Redesigning a nanobody against an SMI1/KNR4 family protein

The target, an SMI1/KNR4 family protein from Gammaproteobacteria: MSIEKEAREFKEKTGIELPVSLVELYKEKGNGGFGPDCGMLGIITGHKTDLDDSILSLYQSFCSGDPDDPNWVWPKELVPFIHVGCAIHYCIDSTSSASSVIEFDPTDYASEVGPKDHFREVCPSFMEWVASNV

The starting binder, a nanobody: QVQLVESGGGLVQAGGSLRLSCAASGSISGAIFTGWYRQAPGKQRELVAAIILGRVLYYADSVKGRFTLSRDNAKNTVYLQMNSLKPEDTAVYYCNVNGSDKYWGQGTQVTVSS

This is the structural model for those sequences.
């Protein structure tokens, strides 16, 4: 399946349009498996985590949350694209053309339950992040 | 403040198995992060396995295929099943819930002899 077809299927299944910068990178480099750490994830097929997750399956898992925690709500615009080690993931913010890179660290302390304390912007632009890390 | 008590450690020969338990004094339902760490003498504490948002999403490379993490929210207990143990698995094992701060258990010693 081509990168364009996978990006369309991602949108059909999630309602989220993957940023053009990510899609164009994947058209050039392949469906994941490149980049730092454990490798960029494939959109639907291609490179997977050691626990068999793609961008799509990981996003769906995060959006579903823990069934025993009714207060958790994953920010719909954040699409995980790489596991950077120690359970930390980087996400691309799908709501802007610059598409900032946001770290999700589930280990960060939160005095109040909620997703805010687990996120930190690590780069204001996906393409700047790519230039430094891929 | 939830207290955590690890148990199930001990001395075992290489190739053996142990099951670690972490009993919490209060509810661990809804915890974003639940994990096991280990610390060998002279080394930094390392994350071994983690449940994130109710799903196991992390195993350290050194334990993949040998260790299995699970959580029983009804019993407020986290388990680490350790199979095919190696001498390099020798460490004090700690559980942690919510991932931060000083909410650590006391640890349980695992010693794997050759």
């Amino acid at each position: 399946m081509s990168i364009e077809k996978e990006a369309r299927e991602f949108k059909e299944k999630t309602g989220i349009e993957l940023p053009v910068s990510l899609v164009e990178l994947y058209k050039e480099k392949g469906n994941g498996g490149f980049g730092p750490d454990c490798g960029m994830l494939g959109i639907i097929t291609g490179h997977k985590t050691d626990l068999d997750d793609s961008i799509l399956s990981l996003y769906q898992s995060f959006c579903s949350g823990d069934p025993d925690d009714p207060n958790w709500v994953w920010p719909k615009e954040l699409v995980p694209f790489i596991h950077v080690g120690c359970a930390i993931h980087y996400c691309i913010d799908s709501t802007s053309s610059a598409s900032s890179v946001i770290e999700f660290d589930p280990t960060d302390y939160a005095s109040e339950v909620g997703p805010k304390d687990h996120f930190r912007e690590v780069c204001p632009s996906f393409m700047e992040w790519v230039a430094s890390n891929v | 403040q939830v207290q955590l008590v690890e148990s199930g450690g001990g001395l075992v020969q290489a190739g053996g198995s142990l099951r670690l338990s972490c009993a919490a004094s209060g509810s661990i339902s809804g915890a974003i992060f639940t994990g096991w760490y280990r610390q060998a003498p002279g080394k930094q504490r390392e994350l071994v396995a983690a449940i994130i948002l109710g799903r196991v999403l992390y195993y350290a490379d050194s334990v993949k295929g040998r260790f299995t993490l699970s959580r029983d929210n009804a019993k407020n207990t986290v388990y680490l099943q350790m199979n095919s143990l190696k001498p390099e698995d020798t460490a004090v094992y700690y559980c942690n819930v919510n991932g931060s701060d000083k909410y650590w258990g006391q640890g349980t010693q695992v010693t794997v002899s050759s």

The site is mostly loops. The target offers hydrophobic side chains (Leu58, Phe62, Trp72, Phe104, Pro106), acidic ones (Asp50, Asp53, Asp66, Asp68, Asp69) and a long loop running through Thr107 and Glu112. Numbering is sequential along each chain and follows no antibody scheme.

All structures and outcomes here come from computation, not experiment. Each mutant is built from, and compared with, the best design so far: the incumbent.

What does F33L do in CDR1, where the phenylalanine rests on the target's Pro106 and Thr107?

Prediction: The mutant ranks higher and becomes the incumbent. Leucine keeps both contacts, while the binder's Asn98 gains hydrogen bonds to the backbone of those residues and its Ser100 backbone bonds to target Tyr109. The smaller side chain may let CDR3 settle closer.

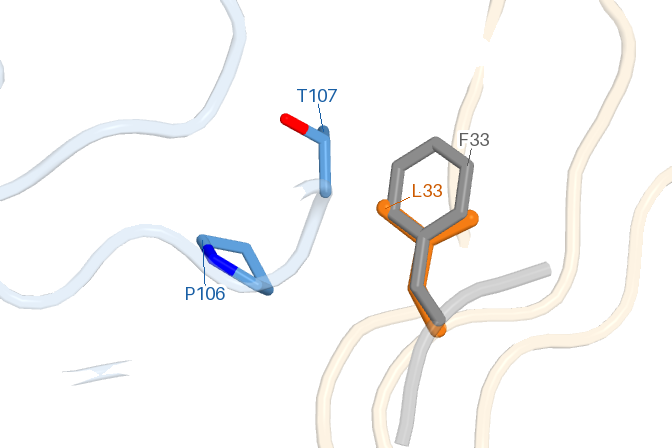
F33L beside target Pro106 and Thr107, with the old side chain gray, the new one orange and target residues blue. These views use one predicted model apiece and draw its polar contacts as dashes; the discussion ignores those that don't recur across predictions.

How does S100G fare, given that this CDR3 serine bonds through its backbone to target Tyr109?

Prediction: The effect is positive, and S100G is kept. Glycine only grazes target Ala110, so the contacts do not explain the gain.

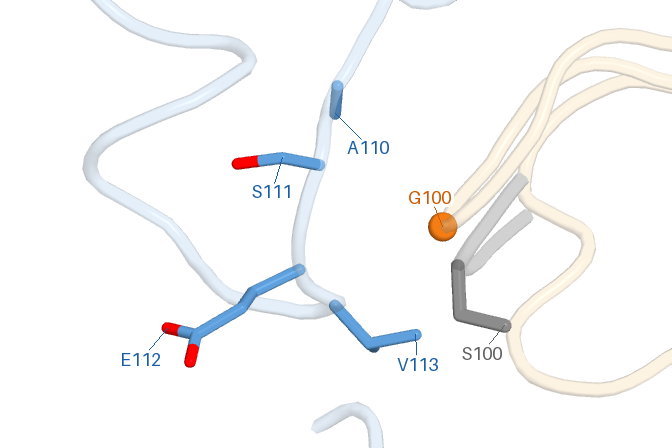
S100G with target Ala110 through Val113.

In CDR2, Arg55 forms a salt bridge with target Asp53 and a hydrogen bond with Ser61. What follows from R55T?

Prediction: It is expected to reduce affinity sharply. Threonine makes neither bond, and the binder's Leu57 loses its hold on target Leu58 and Phe62. Arginine's reach and charge probably anchor this loop.

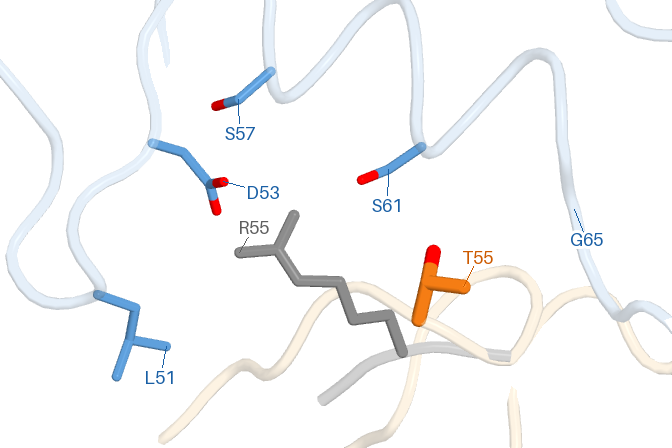
R55T with target Asp53, Ser61 and Gly65.

Next door, Gly54 lightly brushes target Asp66. What about G54R?

Prediction: This mutant ranks far lower. Arginine lies against target Ser64 and Gly65 without finding a salt bridge, and the binder's Asn98 loses its bond to Thr107. The turn may need glycine's backbone freedom.

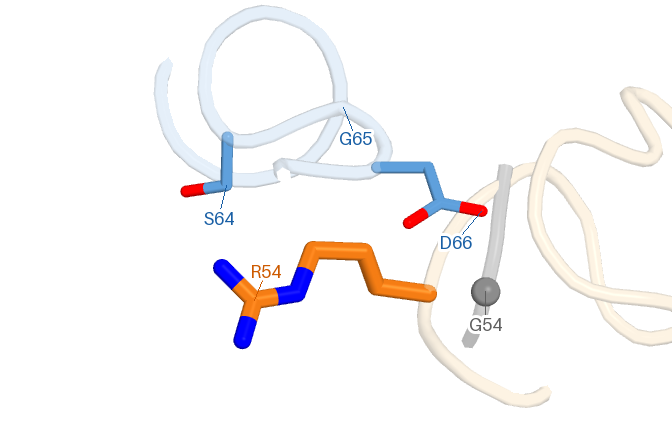
G54R with target Ser64, Gly65 and Asp66.

Asn98 in CDR3 hydrogen-bonds to the target backbone at Pro106, Thr107 and Asp108. How does N98R compare?

Prediction: It underperforms badly in silico. All those bonds go, leaving a faint contact with target Tyr109. A short amide seems to fit this backbone in a way the long arginine cannot.

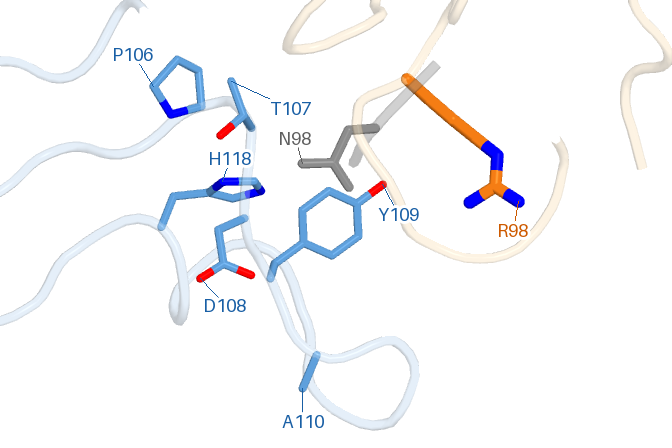
N98R with target Pro106 through Ala110.

What happens with I32K, where the CDR1 isoleucine nestles among target Trp72, Phe104, Pro106 and His118?

Prediction: The effect is negative. Lysine gains salt bridges to target Asp66 and Asp69 but leaves Phe104, and the binder's Asn98 loses its bonds to Pro106 and Thr107. The new ion pairs apparently do not repay the disturbance to a hydrophobic patch.

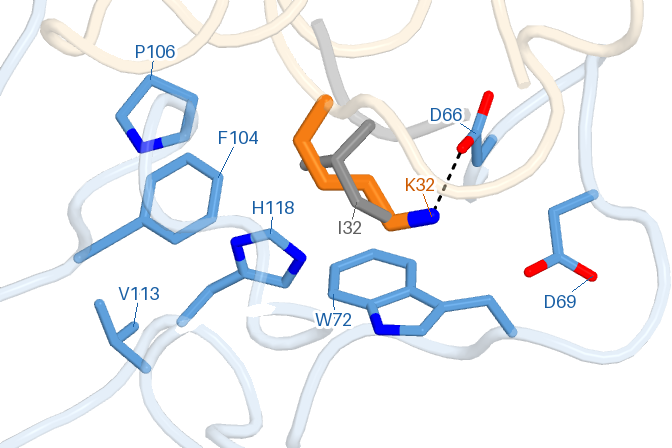
I32K with target Asp66, Asp69, Trp72 and Phe104.

Gly100 in CDR3 only just reaches target Ala110. What does G100D bring?

Prediction: The mutant ranks lower. Aspartate leans on target Tyr109, but the binder's Lys102 loses that contact, and Asn98 again loses its bonds to Pro106 and Thr107. A side chain here may shift the loop.

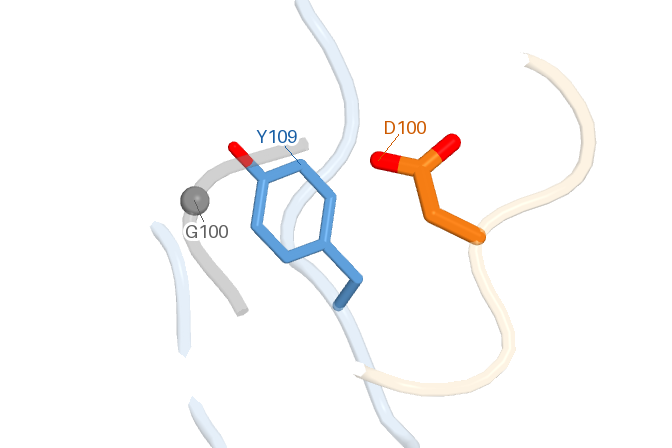
G100D near target Tyr109, with the old binder laid onto the new pose.

The binder's Leu53, in CDR2, sits against target Phe62, Trp72 and Trp74. How does L53F do among these aromatics?

Prediction: It is expected to reduce affinity. Phenylalanine keeps those partners and adds Gly65 and Phe104, so the contacts alone do not account for the drop.

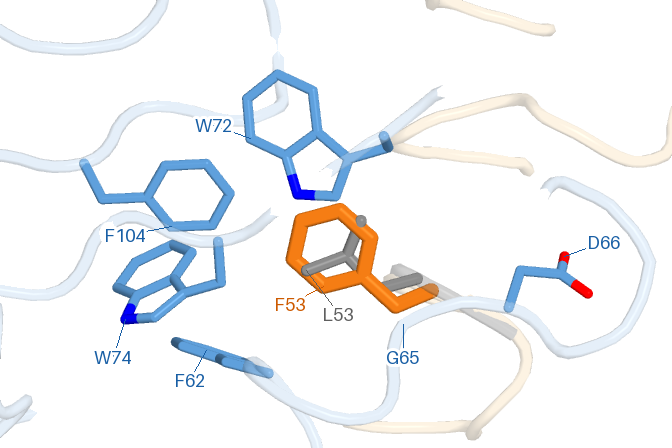
L53F with target Phe62, Trp72, Trp74 and Phe104.

What if L53S replaces that same leucine while Y58F alters the CDR2 tyrosine lying on target His83, Cys86 and Ala87?

Prediction: The pair is predicted to be severely damaging. No reliable binding pose emerges, so there are no contacts to read, and neither mutation can be singled out.

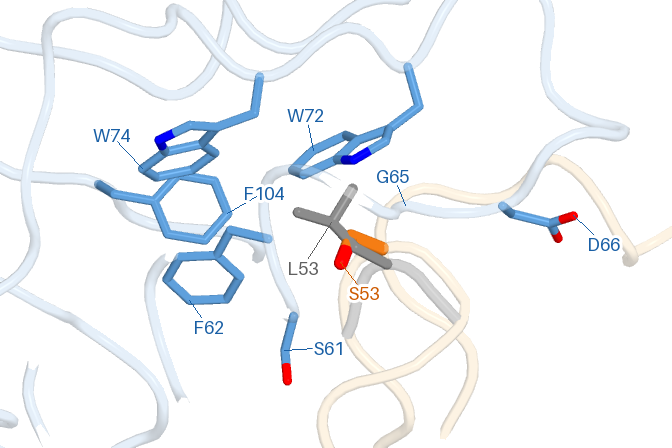
L53S with target Phe62, Trp72 and Trp74.

And L53F with R55Q, changing both that leucine and the arginine paired with target Asp53?

Prediction: This ranks far lower. Phenylalanine makes the same contacts as before, while glutamine touches target Ser61 without the salt bridge or hydrogen bond. Since L53F alone costs less, losing arginine probably adds to the damage.

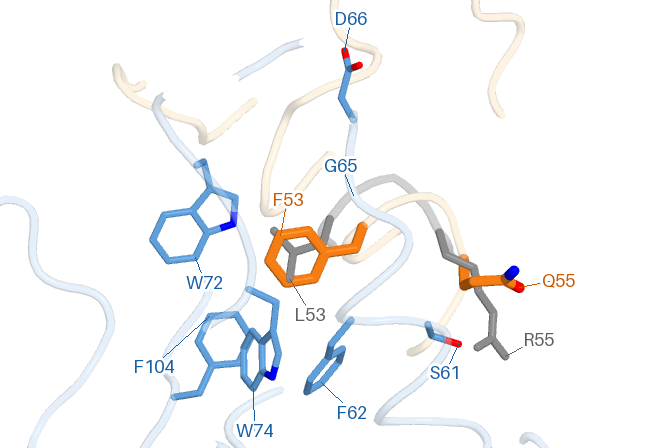
L53F and R55Q with target Ser61, Phe62 and Trp72.

L53G strips that leucine from its aromatic neighbors, and D101G removes a CDR3 aspartate with no steady target contact. How do they fare together?

Prediction: The mutant outperforms the incumbent in silico and replaces it. Gly53 makes little contact, but the binder's Gly101 and Gly100 form backbone-to-backbone hydrogen bonds with target Ala110 and Glu112, respectively. A more flexible, less acidic CDR3 may suit this acidic loop, though the credit cannot be divided between the mutations.

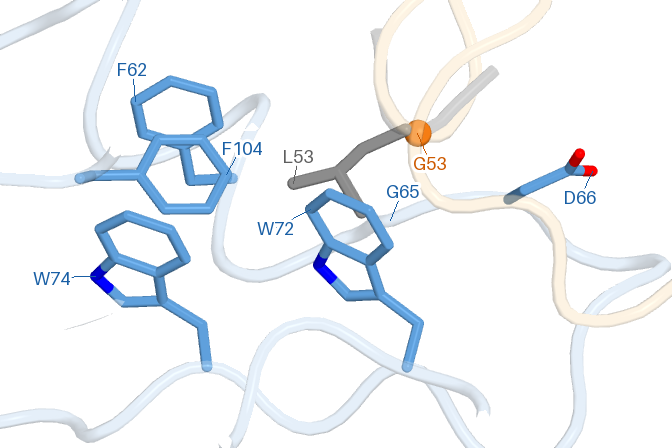
L53G with target Gly65, Asp66 and Trp72.

Val56 in CDR2 scarcely meets target Leu51. What is the effect of V56T?

Prediction: It is strongly negative. Threonine bonds to target Ser61 and touches Phe62, but the binder loses its Arg55 salt bridge and Leu57 packing. The new hydroxyl may pull the loop out of place.

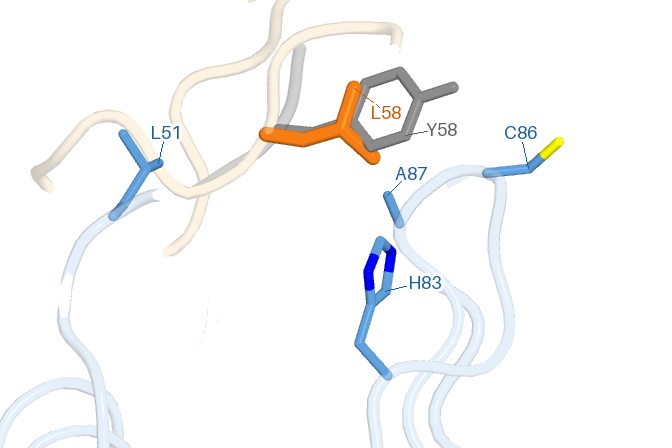
Y58L with target His83, Cys86 and Ala87.

That CDR2 mutant is tried just after another on the same incumbent, Y58L. What happens when leucine replaces the tyrosine covering target His83, Cys86 and Ala87?

Prediction: A large loss of affinity is expected. Leucine keeps Cys86 and Ala87 but no longer reaches His83, suggesting that this surface needs a broad ring.

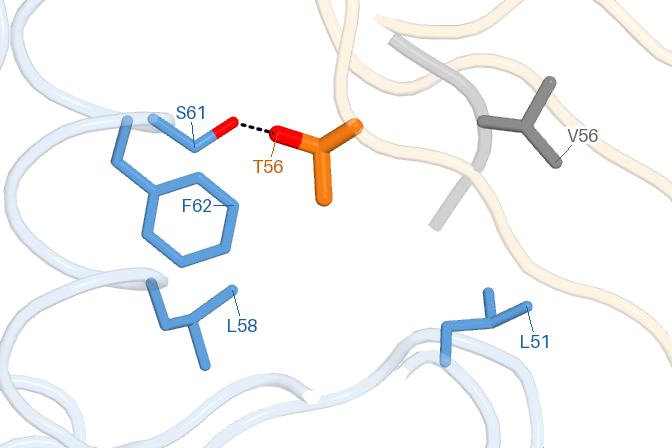
V56T with target Leu58, Ser61 and Phe62.

The binder's Arg55 pairs with target Asp53, and its Gly100 bonds to the backbone of Ala110 and Glu112. What do R55Q and G100K do together?

Prediction: They underperform by a wide margin in silico. Glutamine bonds to the backbone of target Gly65, but the salt bridge disappears, as do the backbone bonds from binder positions 100 and 101. Either mutation could be responsible.

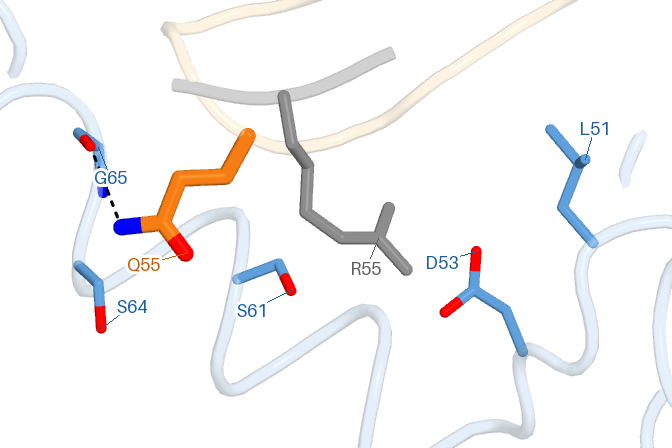
R55Q with target Asp53, Ser61 and Gly65.

Gly99 in CDR3 skims target Ala110 and Glu112. Where does G99K land?

Prediction: It is predicted to be advantageous and is carried forward. Lysine only brushes target Val113. The binder's Gly30 gains a backbone bond to Asp66, while CDR3 loses bonds to Asp108 and Glu112. The contacts give no clear reason, though positive charge may complement the acidic surface.

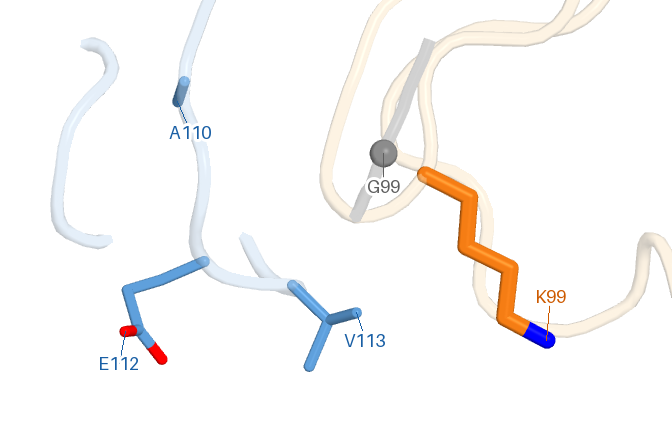
G99K with target Ala110, Glu112 and Val113.

What about Y58F alone, removing the hydroxyl from the ring on target His83, Cys86 and Ala87?

Prediction: It is tolerated, ranking about level, and the incumbent stays. The same contacts persist, so the ring appears to matter more than the hydroxyl. This casts suspicion on L53S in the earlier pair, although the background differs.

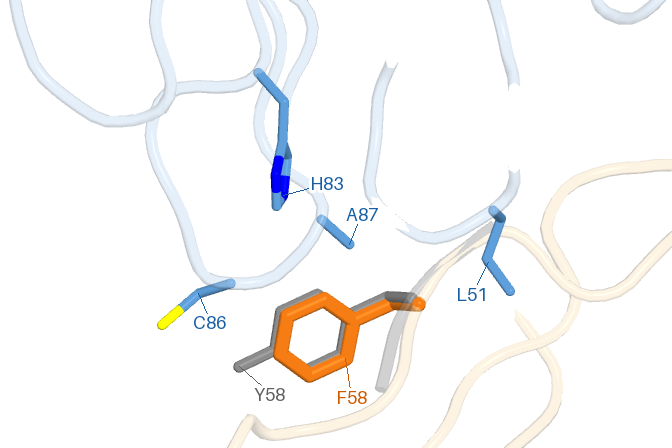
Y58F with target His83, Cys86 and Ala87.

In CDR2, Gly53 lies loosely by target Gly65, Asp66 and Trp72, while Leu57 presses on Leu58 and Phe62. How does G53R with L57D compare?

Prediction: The ranking is essentially unchanged, so neither is adopted. Arginine forms a salt bridge with target Asp53, bonds to Ser61 and lies across Phe62 and Trp72. Aspartate trades leucine's packing for a hydrogen bond to target His83. Gains and losses may cancel.

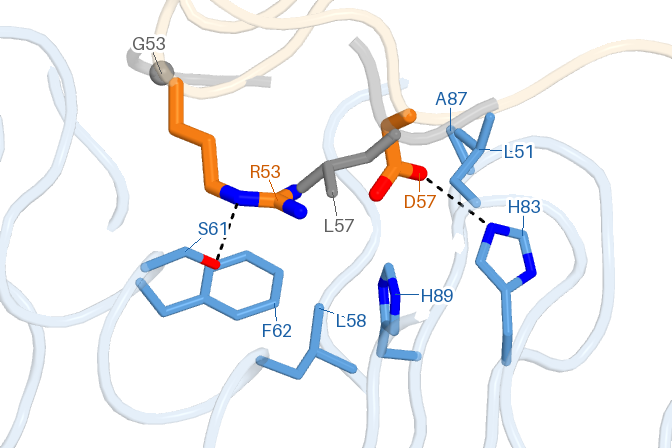
G53R and L57D with target Leu58, Ser61, Phe62 and His83.

The best design carries F33L, L53G, G99K, S100G and D101G. It ranks far higher than the start, and its interface is predicted with confidence.

Its sequence: QVQLVESGGGLVQAGGSLRLSCAASGSISGAILTGWYRQAPGKQRELVAAIIGGRVLYYADSVKGRFTLSRDNAKNTVYLQMNSLKPEDTAVYYCNVNKGGKYWGQGTQVTVSS

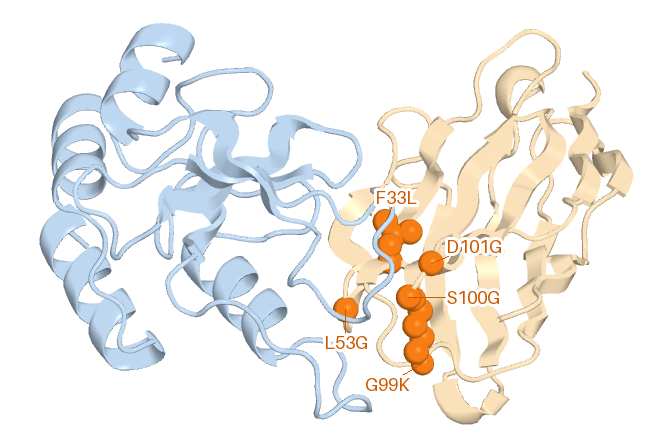
The final complex, with the target pale blue, the binder pale orange and changed side chains as orange spheres.

For this target, the predictions favor aliphatic side chains in CDR1: Ile32 against target Trp72 and Phe104, and Leu33 against Pro106. In CDR2 they favor glycine at 54, arginine at 55 to reach target Asp53, valine at 56 and an aromatic ring at 58. Binder Leu57 covers target Leu58 and Phe62, though aspartate is tolerated there alongside Arg53. In CDR3 they favor Asn98 for bonding to the target backbone, lysine at 99 and glycine at 100. Glycines at 53 and 101 are supported only as a pair.

They argue against shortening Arg55, losing the ring at 58, placing phenylalanine at 53, or adding the charged residues tried at 32, 54, 98 and 100. Even on this acidic target, a new salt bridge or hydrogen bond can be a poor trade when it displaces contacts the binder already makes.